# Designing a minibinder against an iron-dependent repressor domain

A binder at this site must cover exposed leucine, methionine and phenylalanine side chains while accommodating the charged and polar groups scattered among them. The mostly helical surface belongs to a bacterial protein containing an iron-dependent repressor metal-binding and dimerisation domain.

Target sequence: MKEVWKKFDENELTHSSAHHLMAIFELLKTKGYARGIDVAKHLGITRGSVAITLKQLKKKGLISEDENKFFQLSQPGKDLVNTVLSKRHILIKFLKEVLQLSPMNAEIDACKIEHLISQEMGEKLLMFMGFFMSDRMEVKEFKAGFKEFTFACQSTETCQVCETECFYSGKTEQDIIQME

Starting minibinder, 66 residues: SEDDITFNEALIYKQQYLDYKEGREKGYIYEPITEEEAQEAYEKFKRYLDKKFGKNDKLPDFLLSN

All structures here are computed, and every effect on binding is an estimate that no experiment has checked. Mutations are always in the binder, and target residues are identified as such.

## Helix 1, the following loop and the far helices

Step 1 makes four mutations: N to L at position 8, Q to T at 15, D to I at 19 and F to L at 62. In helix 1, N8 grazes target T83 and Q119, Q15 hydrogen-bonds to target S86 and H89, and D19 rests against target F25. In helix 3, F62 contacts target K93, M129, G130 and M133. The set is predicted to be harmful. No reliable bound arrangement emerges, so contacts cannot identify the cause.

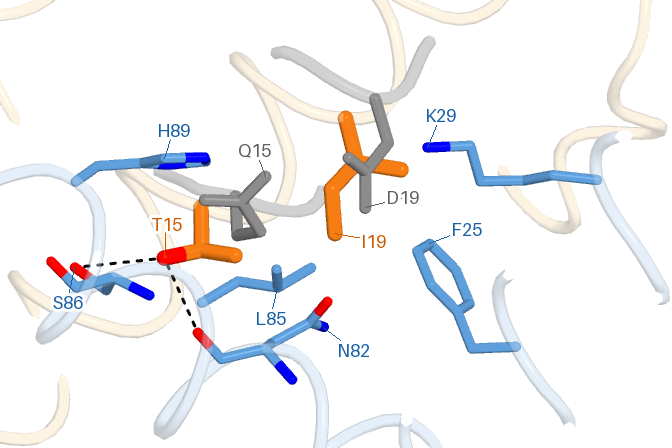
Q to T at position 15 and D to I at 19, with old side chains gray, new ones orange, and target residues including F25, N82, S86 and H89 blue. Each close-up shows one of several predicted models, with close polar atoms joined by dashes; the discussion ignores those that don't recur across predictions.

Step 2 returns to the start for Q to T at position 16, Y to T at 28, Y to V at 30 and F to V at 53. Q16 brushes target N82, the loop tyrosines together cover target L28 through T30, and F53 meets target M127 and G130. These mutations are predicted to weaken binding, and the binder's placement becomes uncertain. Losing three aromatic rings may remove too much contact surface.

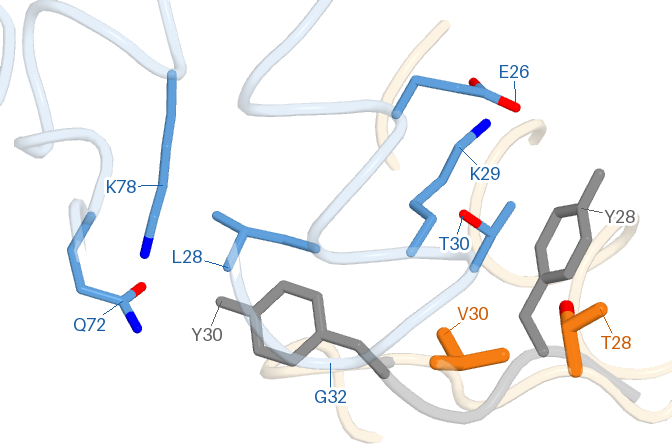
Y to V at position 30 and Y to T at 28, overlaid on the earlier pose near target L28, K29 and T30.

Step 3 combines F to Y at position 7, L to F at 11, E to M at 22 and L to A at 63. F7 lies against target Q119, G122, E123 and L126, and L11 against target T83, S86 and K87. E22 pairs with target K29, while L63 touches target L126. The combination is predicted to be very damaging. With no dependable complex to inspect, the four effects cannot be separated.

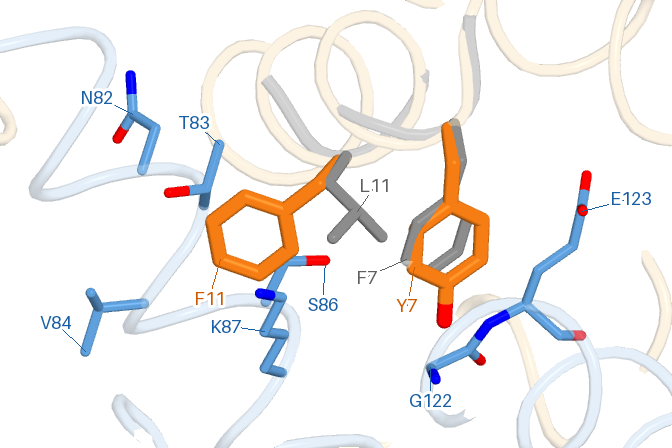
F to Y at position 7 and L to F at 11, overlaid on the earlier pose near target T83, S86, K87 and E123.

Step 4, again from the start, tests F to L at position 62 alone, replacing the ring beside target K93, M129, G130 and M133. This is predicted to strengthen binding greatly and becomes the best design so far. L62 still touches target M133, and its backbone hydrogen-bonds to target K93. Binder K14 and L63 gain contact with target H89 and G130, respectively. The smaller hydrophobe may let helix 3 settle better, and the harm in step 1 probably involves the other mutations.

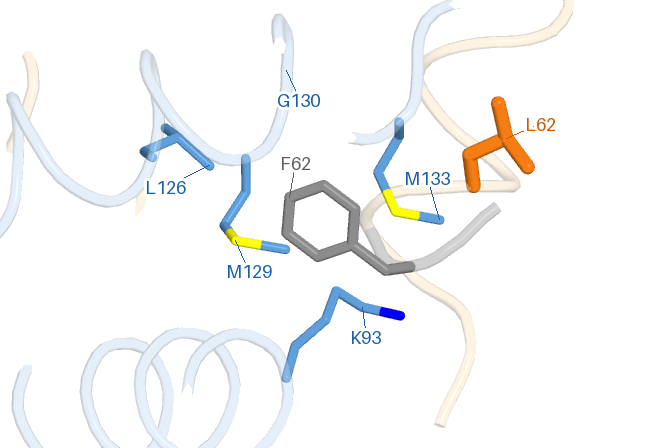
F to L at position 62, beside target K93, M129, G130 and M133.

## The loop and helix 3

Step 5 introduces Y to I at position 30. In the current model this tyrosine leans on target L28 and K29, shares a backbone hydrogen bond with the latter and also bonds to target K78. The mutation is predicted to be tolerated but is not kept. I30 touches target G32 instead, and a new hydrogen bond from binder Y28 to target K29 may offset the losses.

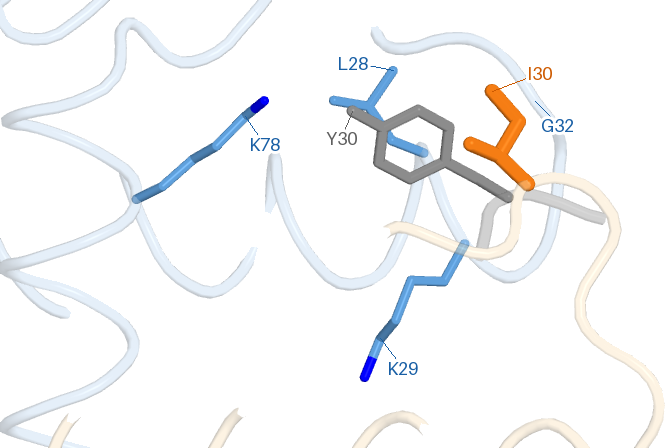
Y to I at position 30, near target L28, K29, G32 and K78.

Step 6 changes P to L at position 60, a helix 3 site with no persistent target contact. The change is predicted to be helpful and is carried forward. L60 also stays off the target, but binder D19 gains a salt bridge to target K29, and binder P32 and F53 reach target F25 and L126, respectively, while some other contacts lapse. The benefit looks indirect: proline constrains the backbone and lacks an amide hydrogen, so replacing it may improve the helix's shape.

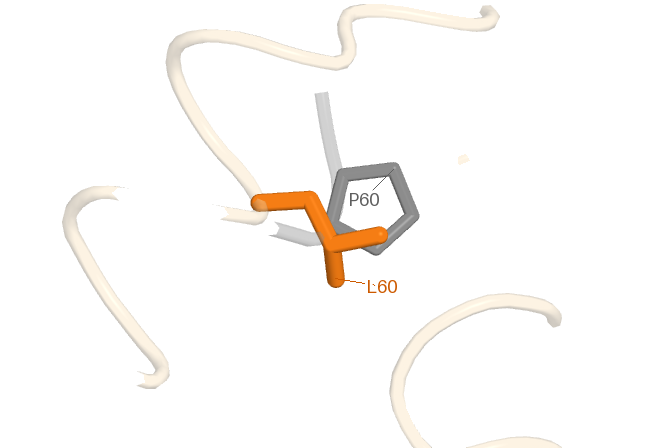
P to L at position 60, with no target residue near enough to draw.

## Along helices 1 and 2

Step 7 makes F to Y at position 53, where the helix 2 ring rests on target L126 and M127. Predicted to be harmless, it leaves the best design so far unchanged. Y53 retains both contacts and hydrogen-bonds to the backbone of target E123, which may only repay the cost of taking its hydroxyl out of water.

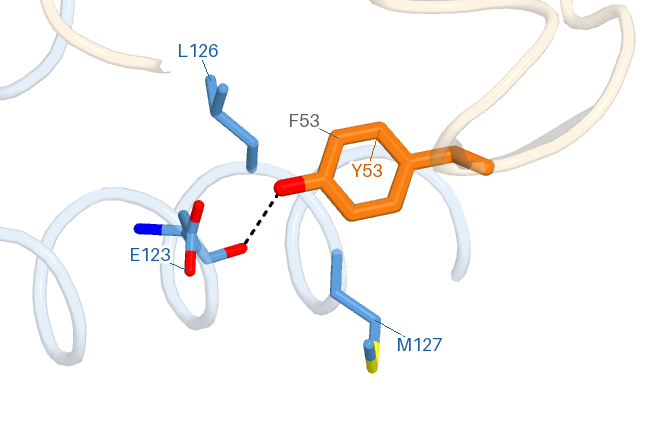
F to Y at position 53, beside target E123, L126 and M127.

Step 8 tries Q to Y at position 15. The glutamine lies along target N82, L85 and S86, bonding to the serine's backbone. The mutation is predicted to be neutral and is set aside. Y15 additionally reaches target F25, but binder K14 loses its hydrogen bonds to target S86, suggesting an even trade.

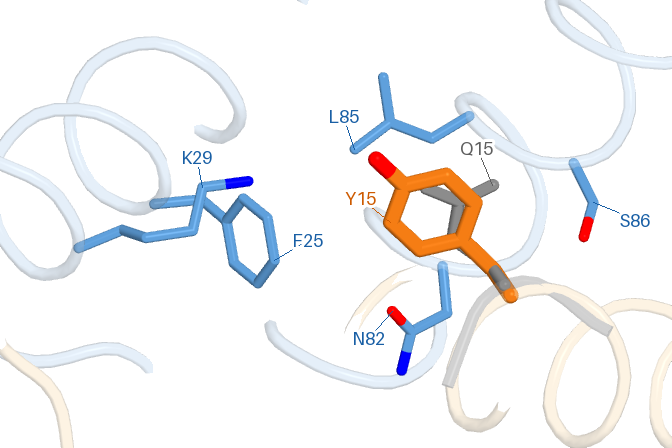
Q to Y at position 15, among target F25, N82, L85 and S86.

Step 9 is F to N at position 53, again at the contact with target L126 and M127. It is predicted to weaken binding sharply, and no convincing complex forms in the model. Since tyrosine is tolerated, a short polar amide probably fails to cover a patch that either ring can shield.

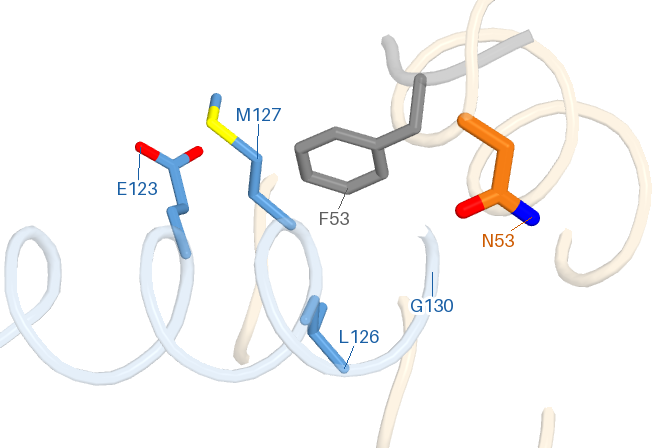
F to N at position 53, overlaid on the earlier pose near target E123, L126, M127 and G130.

Step 10 substitutes K to R at position 14. The lysine hydrogen-bonds to target H89 and to both the side chain and backbone of target S86, and touches target I90. The swap is predicted to be very harmful. R14 keeps the serine side-chain bond and the isoleucine contact but loses the rest, and binder L18 parts from target H89. With charge unchanged, the likely problem is fitting arginine's long side chain and broad tip.

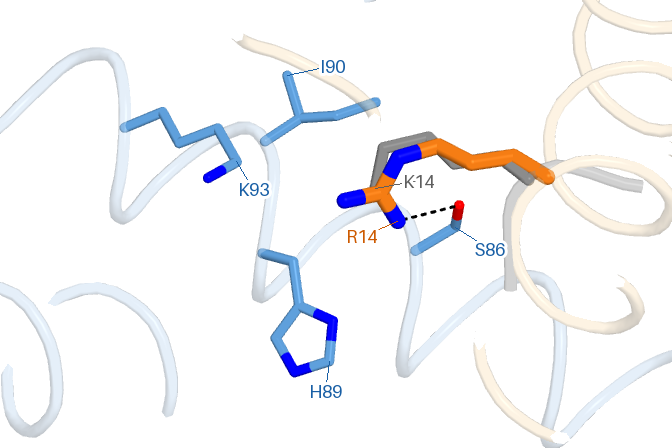
K to R at position 14, near target S86, H89, I90 and K93.

## Around target E123 and L126

Step 11 examines L to A at position 63, whose leucine sits against target L126. This mutation is predicted to be severely damaging, leaving no well-defined binding mode. Alanine is probably too short to maintain the hydrophobic contact, a defect that may also contribute in step 3.

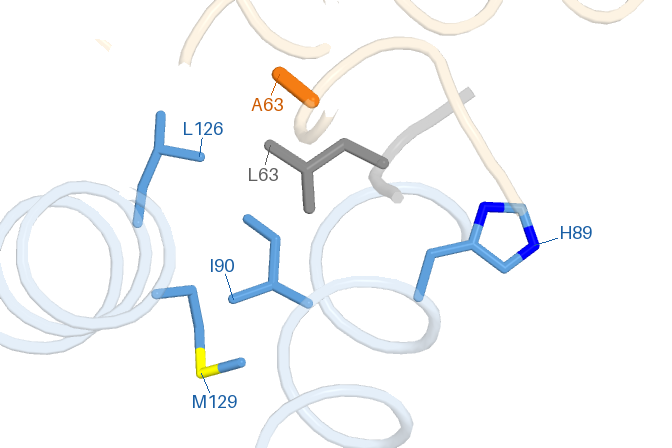
L to A at position 63, near target H89, I90, L126 and M129.

Step 12 makes K to G at position 52, the helix 2 salt-bridge partner of target E123. Binding is predicted to weaken greatly. G52 has no lasting target contact, and distant binder K14 and Q15 lose some interactions with target S86. Both the missing charge pair and glycine's tendency to loosen helices could contribute.

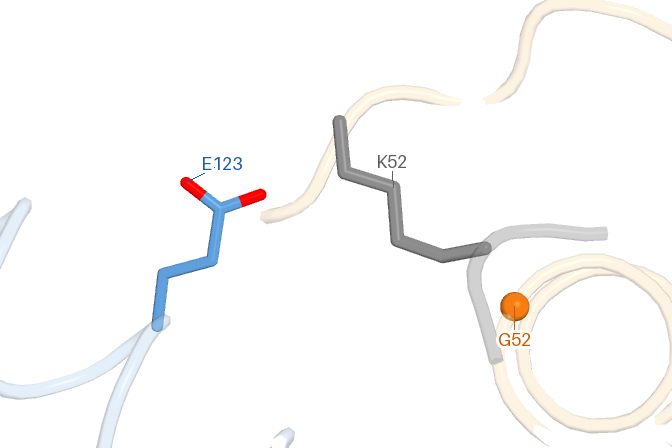
K to G at position 52, opposite target E123.

Step 13 groups F to N at position 7, K to N at 14, Y to Q at 28 and F to V at 53. F7 covers target Q119, G122 and E123, and K14 engages target S86, H89 and I90. Y28 touches target K29, and F53 target L126 and M127. The group is predicted to be highly harmful, with no trustworthy placement of the binder. Shrinking side chains across the interface is a plausible cause, though none can be singled out.

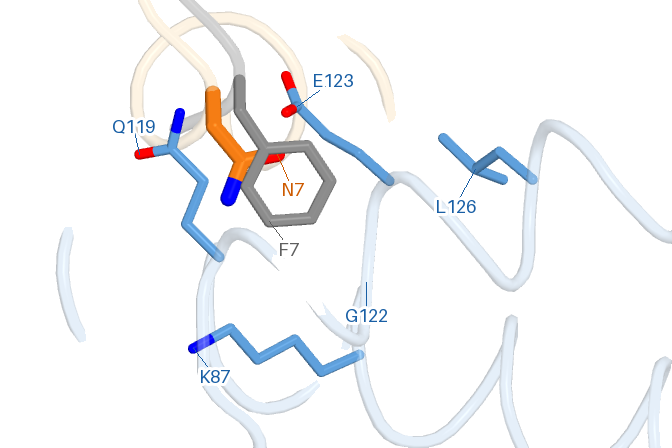
F to N at position 7, overlaid on the earlier pose near target Q119, G122, E123 and L126.

## Polar contacts and the C-terminal end

Step 14 applies K to H at position 14, D to N at 19, E to D at 31 and F to Y at 53. Beforehand, K14 bonds to target S86 and H89, D19 pairs with target K29, E31 has no regular partner, and F53 covers target L126 and M127. The set is predicted to be advantageous, and all four mutations join the best design so far.

H14 bonds to target S86 and lies against target H89, N19 bonds to target N82, and D31 forms a salt bridge with target K78. Y53 adds its bond to the backbone of target E123, while binder E22 pairs with target K29 again. Y53 alone is neutral in step 7, so the gain probably involves the other polar changes, whose individual shares are unknown.

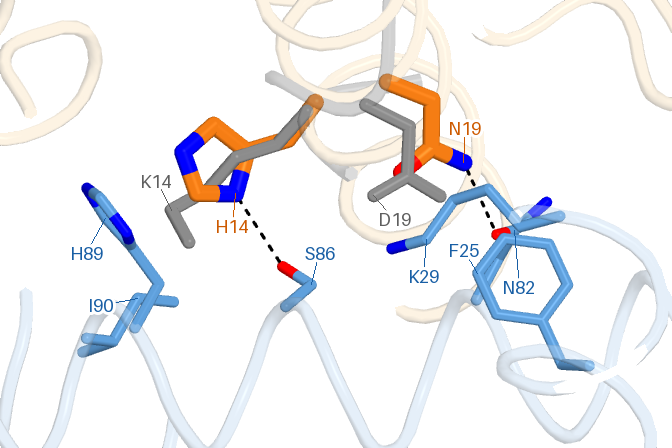
K to H at position 14 and D to N at 19, near target K29, N82, S86 and H89.

Step 15 changes N to W at position 66, the terminal residue that skims target K93. It is predicted to be harmless and is not retained. W66 bonds to that lysine through its backbone, and the large ring apparently finds nothing to cover.

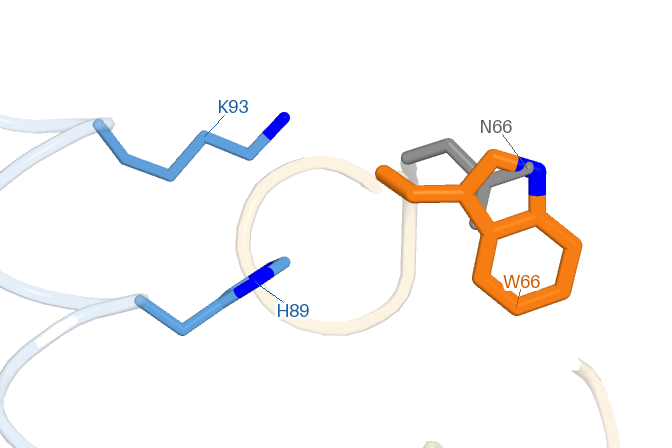
N to W at position 66, near target H89 and K93.

Step 16 brings together D to I at position 31, L to F at 59, L to A at 60 and L to F at 64. D31 pairs with target K78, L59 touches target M129 and G130, and the other two lack stable target contacts. Binding is predicted to stay about level, so the set is dropped. I31 gives up the salt bridge, while F59 extends to target L126 and M133, possibly in compensation. A60 and F64 remain off the interface.

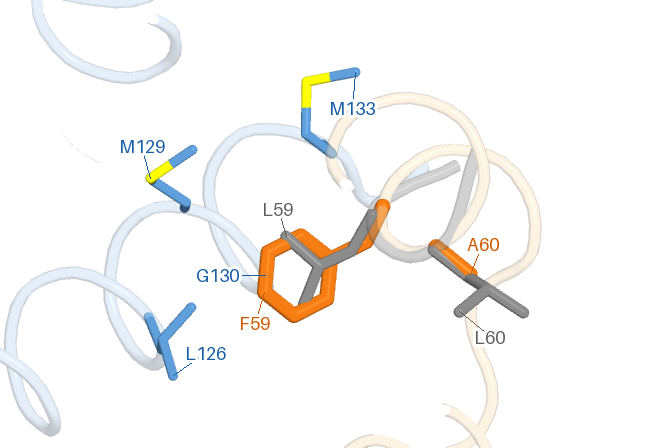
L to F at position 59 and L to A at 60, with target L126, M129, G130 and M133.

## The faces of helices 1 and 2

Step 17 tests L to P at position 11. This leucine nestles among target T83, S86 and K87, with a backbone hydrogen bond to the serine. The mutation is predicted to be harmful. P11 touches only target T83, and binder F7 and I12 each lose contact nearby, suggesting that proline distorts helix 1 as well as covering less surface.

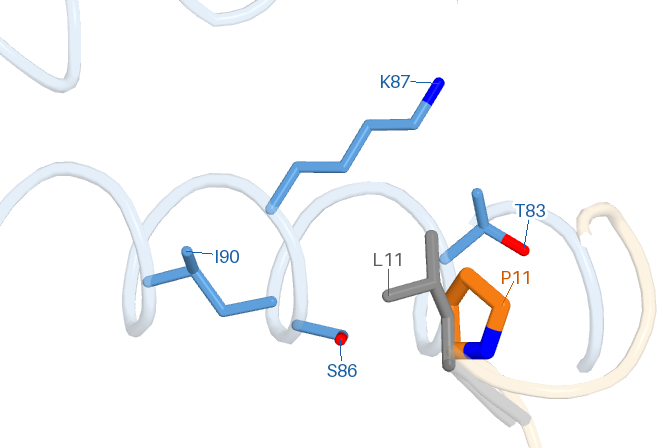
L to P at position 11, beside target T83, S86, K87 and I90.

Step 18 makes Y to F at position 48, which now has only glancing contact with target E123. The change is predicted to be tolerated and is not adopted. F48 makes no sustained target contact, so the hydroxyl appears dispensable.

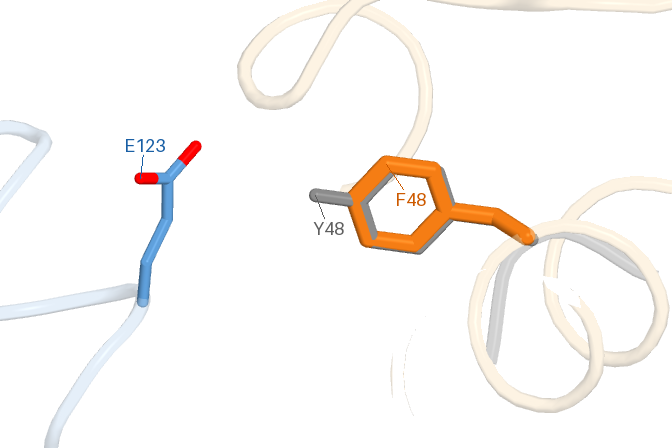
Y to F at position 48, near target E123.

## The whole interface

The overall best design comes from step 14 and is predicted to bind much more strongly than the start. It carries H14, N19, D31, Y53, L60 and L62.

Final sequence: SEDDITFNEALIYHQQYLNYKEGREKGYIYDPITEEEAQEAYEKFKRYLDKKYGKNDKLLDLLLSN

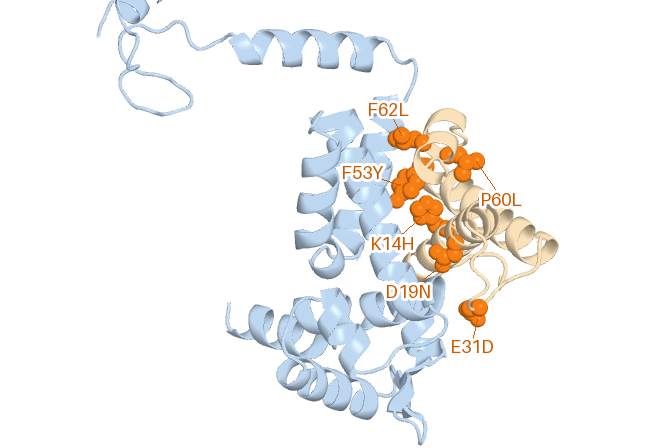
The final complex, with the target pale blue, the binder pale orange and side chains that differ from the start as orange spheres.

The predictions favor hydrophobic cover for target L126, M127 and M133: an aromatic ring at binder position 53, leucine at 63, and leucine over phenylalanine at 62. Nearby, they favor lysine at 52, opposite target E123, and leucine over proline at 60, away from the target.

On helix 1, the favored design uses F7 and L11 as nonpolar contacts, with H14 and Q15 hydrogen-bonding to target S86. Binder N19, E22 and D31 meet target N82, K29 and K78, respectively, although their separate value is unresolved. Binder positions 15, 30, 48 and 66 each accept at least one alternative without predicted gain.

The predictions argue against a small polar residue at 53, alanine at 63, arginine at 14, and the helix-disrupting choices of proline at 11 and glycine at 52.